Side-chain replacements in a minibinder against a Pseudomonas transposase

A lone phenylalanine marks the site on the target, a transposase sequence from Pseudomonas. It sits near the start of a helix, just past a strand in which hydrophobic and polar side chains alternate. All structures and binding changes described here are computational predictions rather than experimental observations.

Target sequence: MPNIHNCKQCGISLANKYGNARHCSHACRSKTWRQLQTRTISVKLKLTISQFDILKRQAENLNLLINQLIINRATSASGCVHP

Starting minibinder, 94 residues: SMSDFEVEMEELEEGGETVEVEVSFPIPSKEVLKERIRRLIKGSEEYPEYAKKFRKIIDKAKEVVEKGGSEEELIEAFKKLVIAIVIIMIKAAS

The binder's first strand pairs with the target strand from I41 to L47, while its fourth helix lies against that strand and the neighbouring target helices. Each design is made from, and compared with, the baseline, meaning the best design so far.

Under E17K and L33F, predicted affinity for the target goes down. K17, in a binder loop, settles against target I49, and F33, in the second helix, against target I41, where the original residues only graze. Binder M89 meanwhile loses target L69. The closer contacts bring no net benefit, and neither replacement can be blamed alone.

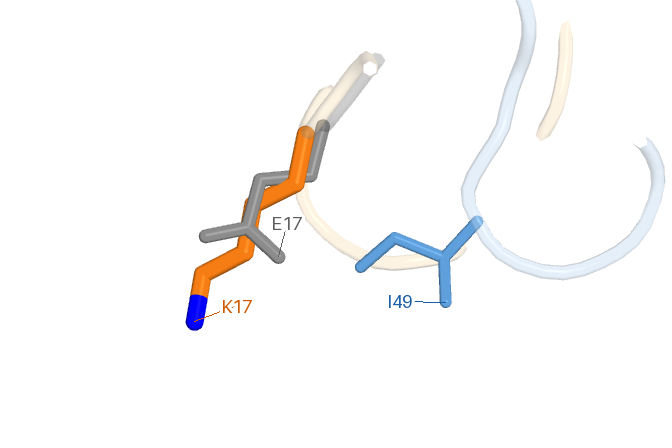
E17K beside target I49, with the old side chain in gray, the new one in orange and the target in blue. Each close-up shows one of several predicted models, with close polar atoms joined by dashes; some don't hold up in repeat predictions, and the text doesn't count them.

The design carrying I27K and Y47H is predicted to preserve affinity, so the baseline stands. Loop residue K27 keeps the isoleucine's contacts with target R39, T40 and I41 and adds a backbone hydrogen bond to that arginine, which loses its salt bridge to binder E71. In another loop, H47 gives up target V81 and only brushes H82. Gains and losses may cancel.

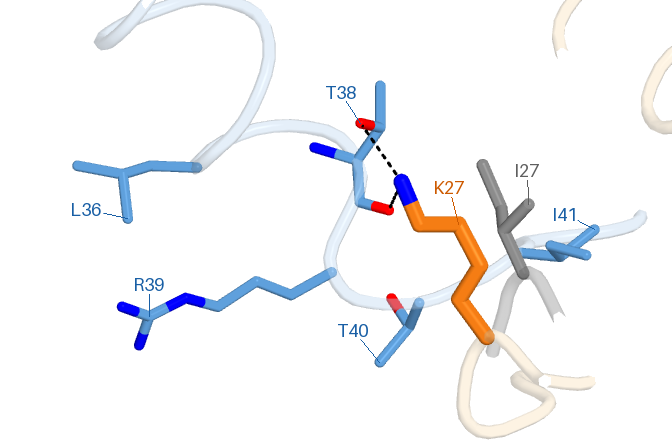
I27K with target T38, R39, T40 and I41.

With E22R and F25W in the first strand, the target is expected to be engaged less well than by the baseline. R22 lacks the glutamate's hydrogen bond to target S42. W25 still meets target I41, V43, I71 and A74 but loses T75. The larger ring may fit poorly between strand and helix, though either replacement could be responsible.

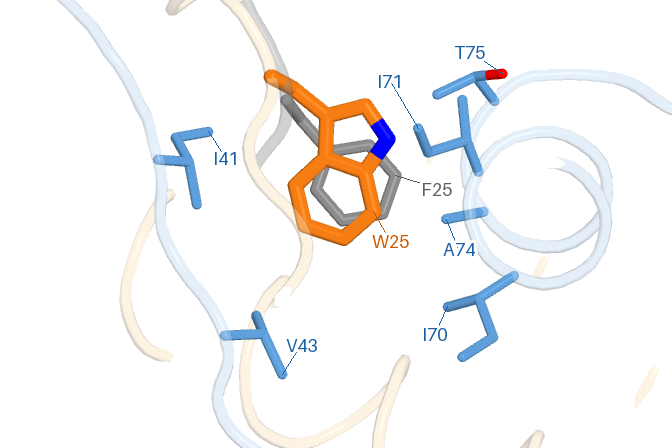
F25W among target I41, V43, I71, A74 and T75.

Under F25Y alone, modelled affinity falls. The tyrosine keeps its backbone pairing and side-chain contact with target I41 but no longer rests on V43, I71, A74 or T75. Since the only addition is a hydroxyl, this largely nonpolar pocket probably offers too little compensation for burying a polar group.

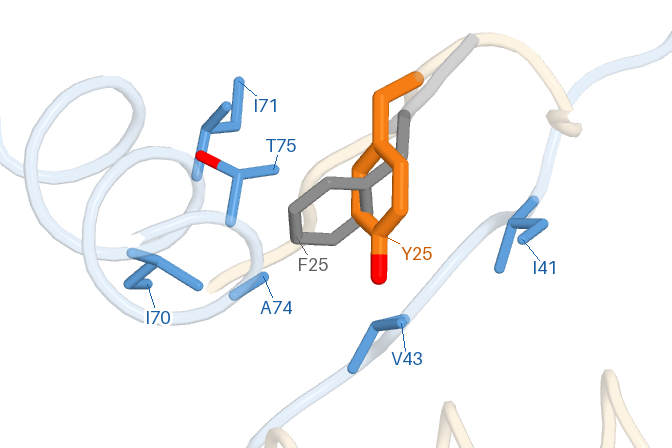
F25Y among target I41, V43, I71, A74 and T75.

The replacement R39K, in the binder's second helix, is computed to preserve affinity and is not carried forward. Lysine lies against target A77 just as arginine does, suggesting that either long, positively charged side chain serves here.

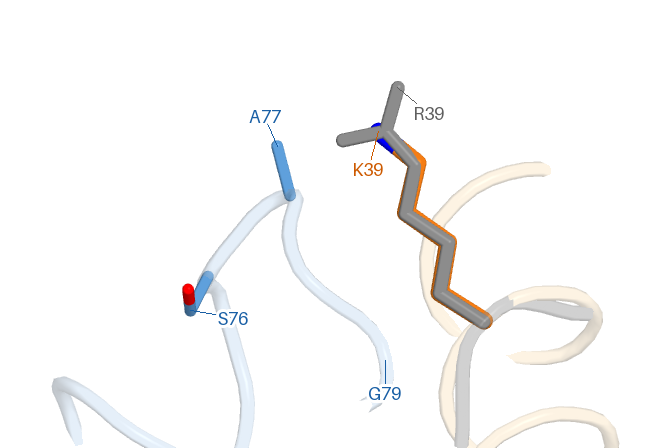
Binder R39K near target S76, A77 and G79.

With V19F and V23Y in place, predicted engagement is far worse than for the baseline. Both strand positions keep their backbone pairing. F19 extends from target F52 to L47, T48 and I49, while Y23 trades target I71 for L45 and I66. Nearby, binder E22 loses its backbone hydrogen bond to target N67, and binder F25 loses target V43 and A74. The rings appear to gain contact at their neighbours' expense.

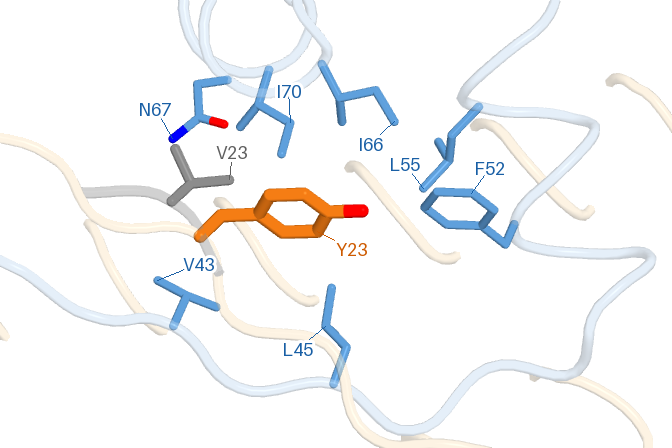
V23Y with target V43, L45, I66, N67 and I70.

Under R36M, in the second helix, predicted affinity drops sharply. The arginine lies against target T75, which methionine hardly reaches. Binder F25 also loses T75 and binder F78 loses target A74, although binder L40 gains it, and the hydrogen bond to target S42 passes from binder E22 to S24. The arginine may help seat the surrounding side chains against this target helix.

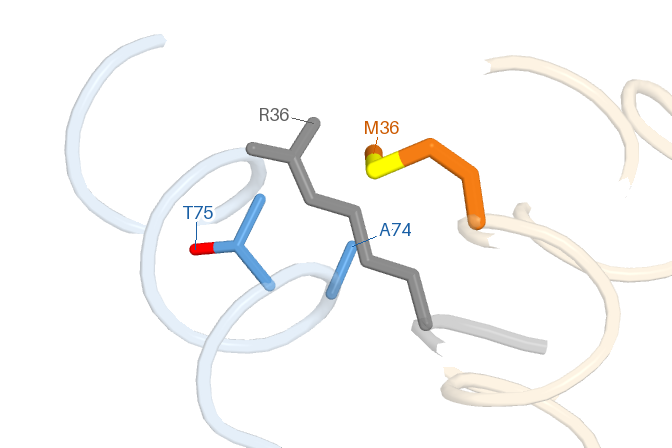
R36M beside target A74 and T75.

The V23H design is modelled as strongly affinity-lowering. Histidine maintains strand pairing with target V43 and contact with N67 and I71, but loses I70. The backbone bond from binder E22 to target N67 disappears, as it does in the design containing Y23. A compact, β-branched valine probably suits both the strand and the available space better than a polar ring.

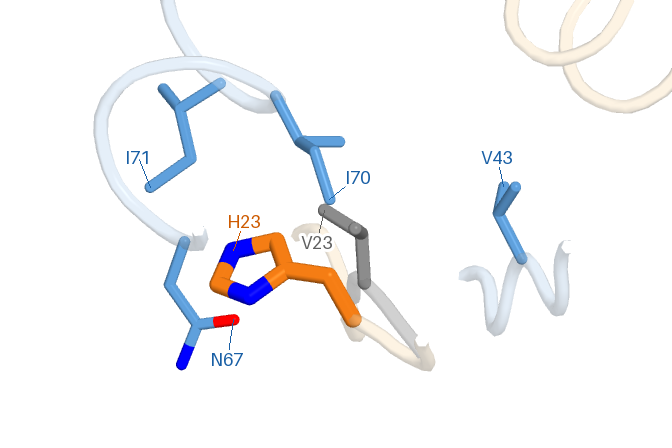
V23H among target V43, N67, I70 and I71.

With M89L in the fourth helix, the target is predicted to be engaged better than by the baseline. Leucine retains the backbone hydrogen bond to target Q58 and the contacts with R73 and V81, and exchanges L69 for H82 and P83 at the target's C-terminus. It favors helices and is less flexible than methionine, so it may cost less to fix in place. This design becomes the baseline.

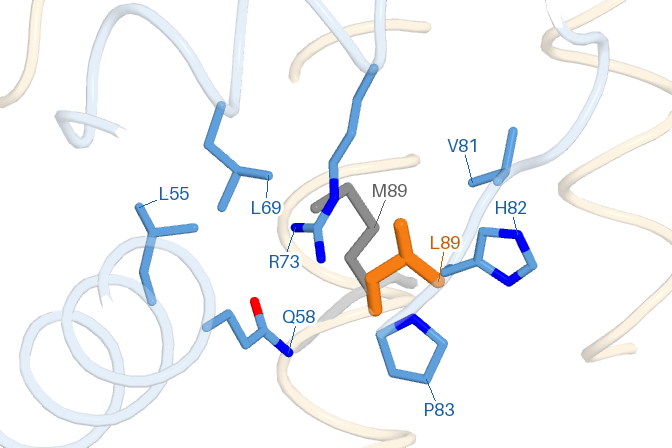
M89L with target Q58, L69, R73, V81, H82 and P83.

Under I27K alone, computed affinity holds steady, and the baseline is unchanged. Lysine again adds a backbone hydrogen bond to target R39 while lying along R39, T40 and I41. Its methylene chain can apparently stand in for isoleucine in this loop, with no evident benefit from the extra bond.

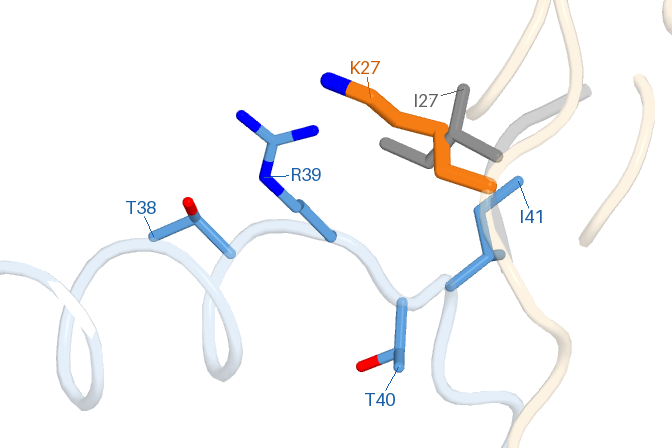
I27K beside target T38, R39, T40 and I41.

The design combining E13Q and K80F is predicted to enhance affinity. Loop residue E13 has no lasting target contact, whereas Q13 hydrogen-bonds to the backbone of target K46, plausibly because an amide can donate a hydrogen bond and a carboxylate cannot. Position 80, in the fourth helix, makes no stable target contact as either residue, so any contribution is probably indirect. The two effects cannot be separated, and both replacements join M89L in the baseline.

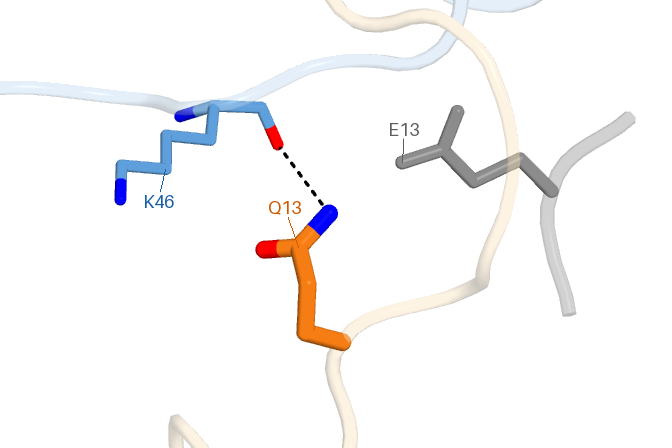
E13Q near target K46, with the old binder laid onto the new pose.

With Y47T in place, modelled engagement is far poorer than for the baseline. The tyrosine rests on target V81, which the shorter threonine scarcely reaches. Binder L89 loses V81 too, and binder I90 loses target L47, suggesting a disturbance that spreads from the loop to the fourth helix.

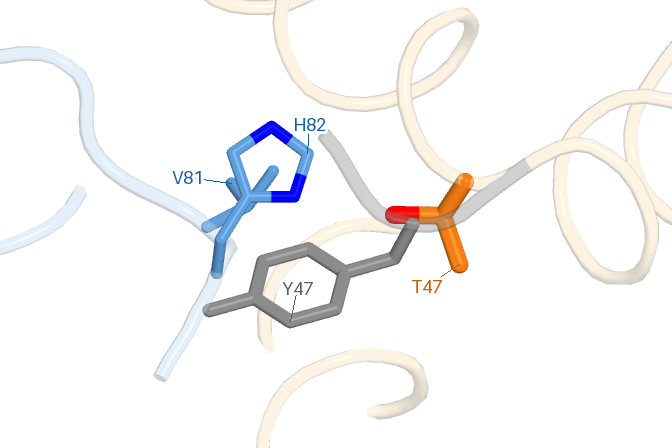
Y47T beside target V81 and H82.

Under S29P and I90A, expected affinity stays about level, and neither is retained. Loop position 29 has no lasting target contact before or after. In the fourth helix, A90 keeps target Q51 but gives up L47, I54 and L55. The hydrogen bonds from binder Q13 and L89 also vanish, while binder E14 gains target T48. The contacts do not explain why so much loss is tolerated.

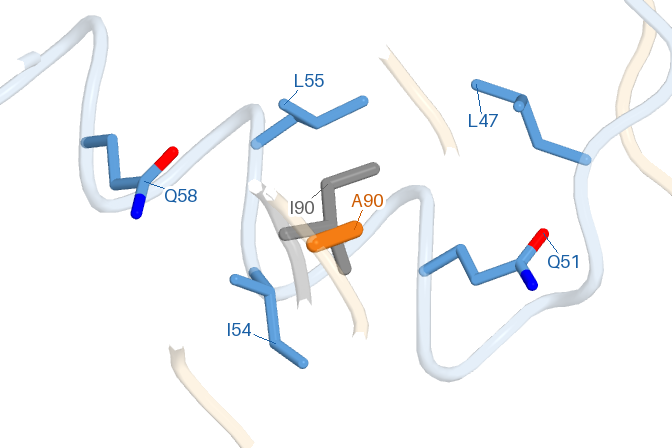
I90A among target L47, Q51, I54 and L55.

The pairing of Y47K with F78L is modelled as affinity-preserving and leaves the baseline as it is. K47 loses the tyrosine's contact with target V81, and L78, in the fourth helix, only skims target I41 and A74, where phenylalanine sits closely. Losing the tyrosine's contact is therefore unlikely to be the whole explanation for Y47T.

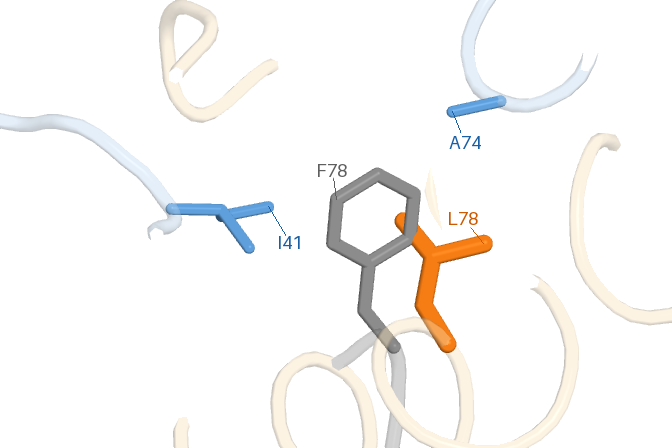
F78L beside target I41 and A74.

With E22V and I27T in place, the target is predicted to be engaged about as well as by the baseline, which stays. V22 loses the hydrogen bond to target S42 but keeps the K44 contact and the backbone bond to N67. T27 gives up target T40 and adds a side-chain hydrogen bond to the backbone of target R39. The S42 bond seems dispensable, at least in this combination.

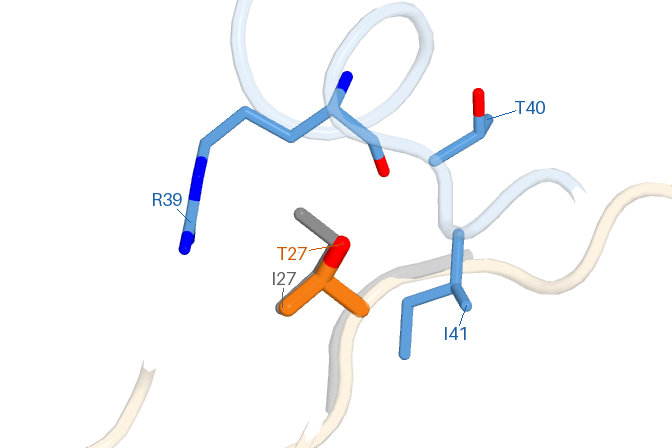
I27T with target R39, T40 and I41.

Under E22D and F25N, computed affinity falls steeply. D22 loses the hydrogen bond to target S42, and N25 keeps only its backbone pairing with target I41, abandoning V43, I71, A74 and T75. Contacts along the binder's fourth helix loosen as well. Given the results with E22V and F25Y, the small polar residue at position 25 is the likelier cause, though this design does not isolate it.

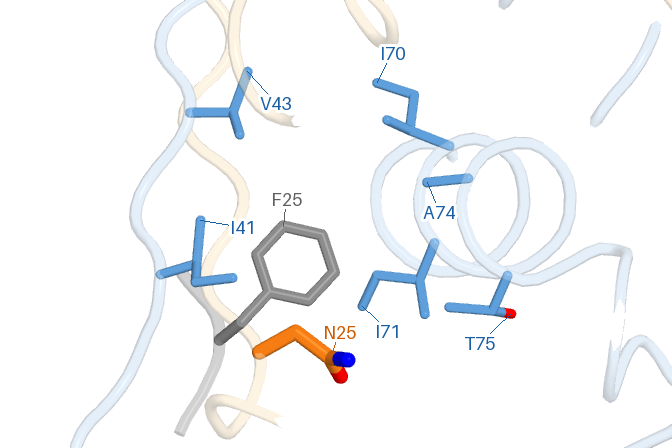
F25N among target I41, V43, I71, A74 and T75.

The I90W design is predicted to lower affinity greatly. Tryptophan touches target Q51 and I54 but not L47 or L55, binder Q13 and L89 lose their hydrogen bonds, and binder F78 loses target A74. Most of these losses also occur in the tolerated design containing A90, so the difficulty may lie in accommodating the bulky ring.

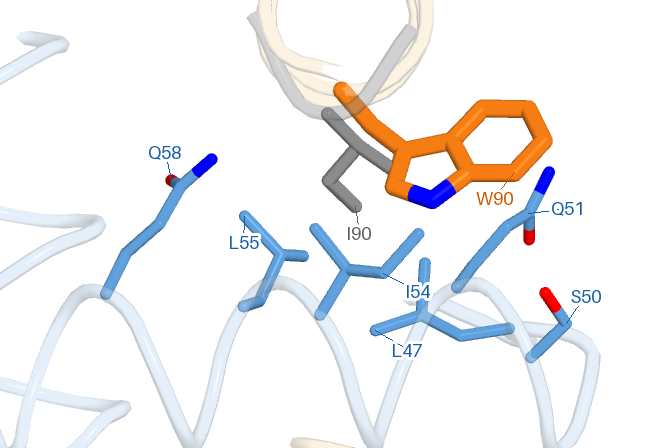
I90W with target L47, Q51, I54, L55 and Q58.

With V86P and I90L in the fourth helix, expected engagement is much weaker than for the baseline. P86 loses the valine's hold on target L45, L55 and I70, and L90 keeps only target L55. Binder Q13 and L89 again lose their hydrogen bonds. Proline lacks the backbone NH needed for helical hydrogen bonding and plausibly distorts this segment, although the leucine may contribute.

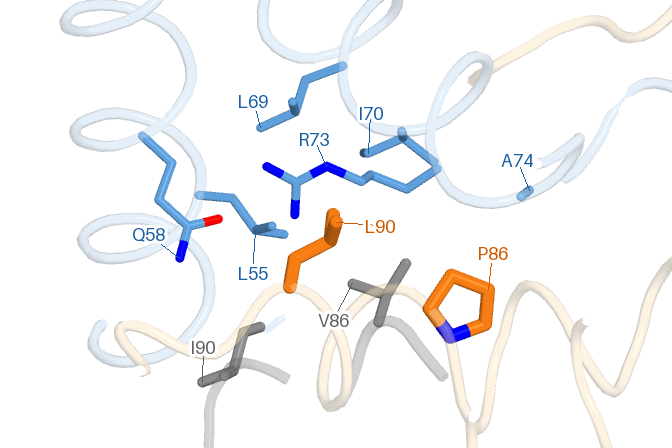
V86P and I90L near target L55, Q58 and I70, with the old binder laid onto the new pose.

Under I27K and G43A, predicted affinity is essentially unchanged, and the baseline stands. K27 keeps the isoleucine's contacts and adds a hydrogen bond to the backbone of target T38, while binder K79 gains one to the backbone of target S42. Position 43, in the second helix, has no persistent target contact either way. Again, added polar contacts bring no clear gain.

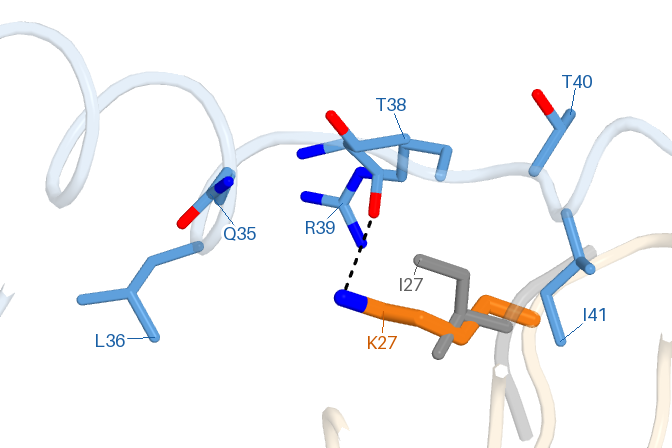
I27K near target T38, R39, T40 and I41, with the old binder laid onto the new pose.

The best design overall carries E13Q, K80F and M89L. It is predicted to bind better than the starting design, and its interface is modelled with confidence.

Final sequence: SMSDFEVEMEELQEGGETVEVEVSFPIPSKEVLKERIRRLIKGSEEYPEYAKKFRKIIDKAKEVVEKGGSEEELIEAFKFLVIAIVIILIKAAS

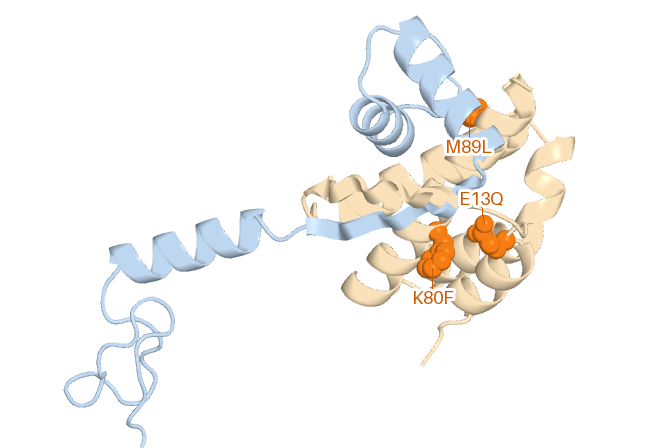
The final complex, with the target in pale blue, the binder in pale orange and the side chains that differ from the start as orange spheres.

The predictions favor a binder that pairs its backbone with the target strand through positions 19, 21, 23 and 25 and covers the adjacent hydrophobic surface with closely fitting side chains. Among the residues tried, binder position 25 does best with phenylalanine, facing target V43, I71, A74 and T75, position 23 with a compact valine beside target I70, and position 36 with arginine against target T75. In the fourth helix they favor leucine over methionine at 89 and modestly sized aliphatic residues at 86 and 90, near target L55. Glutamine at 13 and phenylalanine at 80 are supported only as a pair.

Binder positions 27 and 39 accept the alternatives tried without predicted gain, and position 47 tolerates histidine or lysine in combination with other replacements but not threonine alone. The predictions argue against polar or larger side chains at 25, rings at 23, tryptophan at 90 and probably proline within the fourth helix. At this site, preserving the hydrophobic fit around the paired strands appears to matter more than accumulating contacts.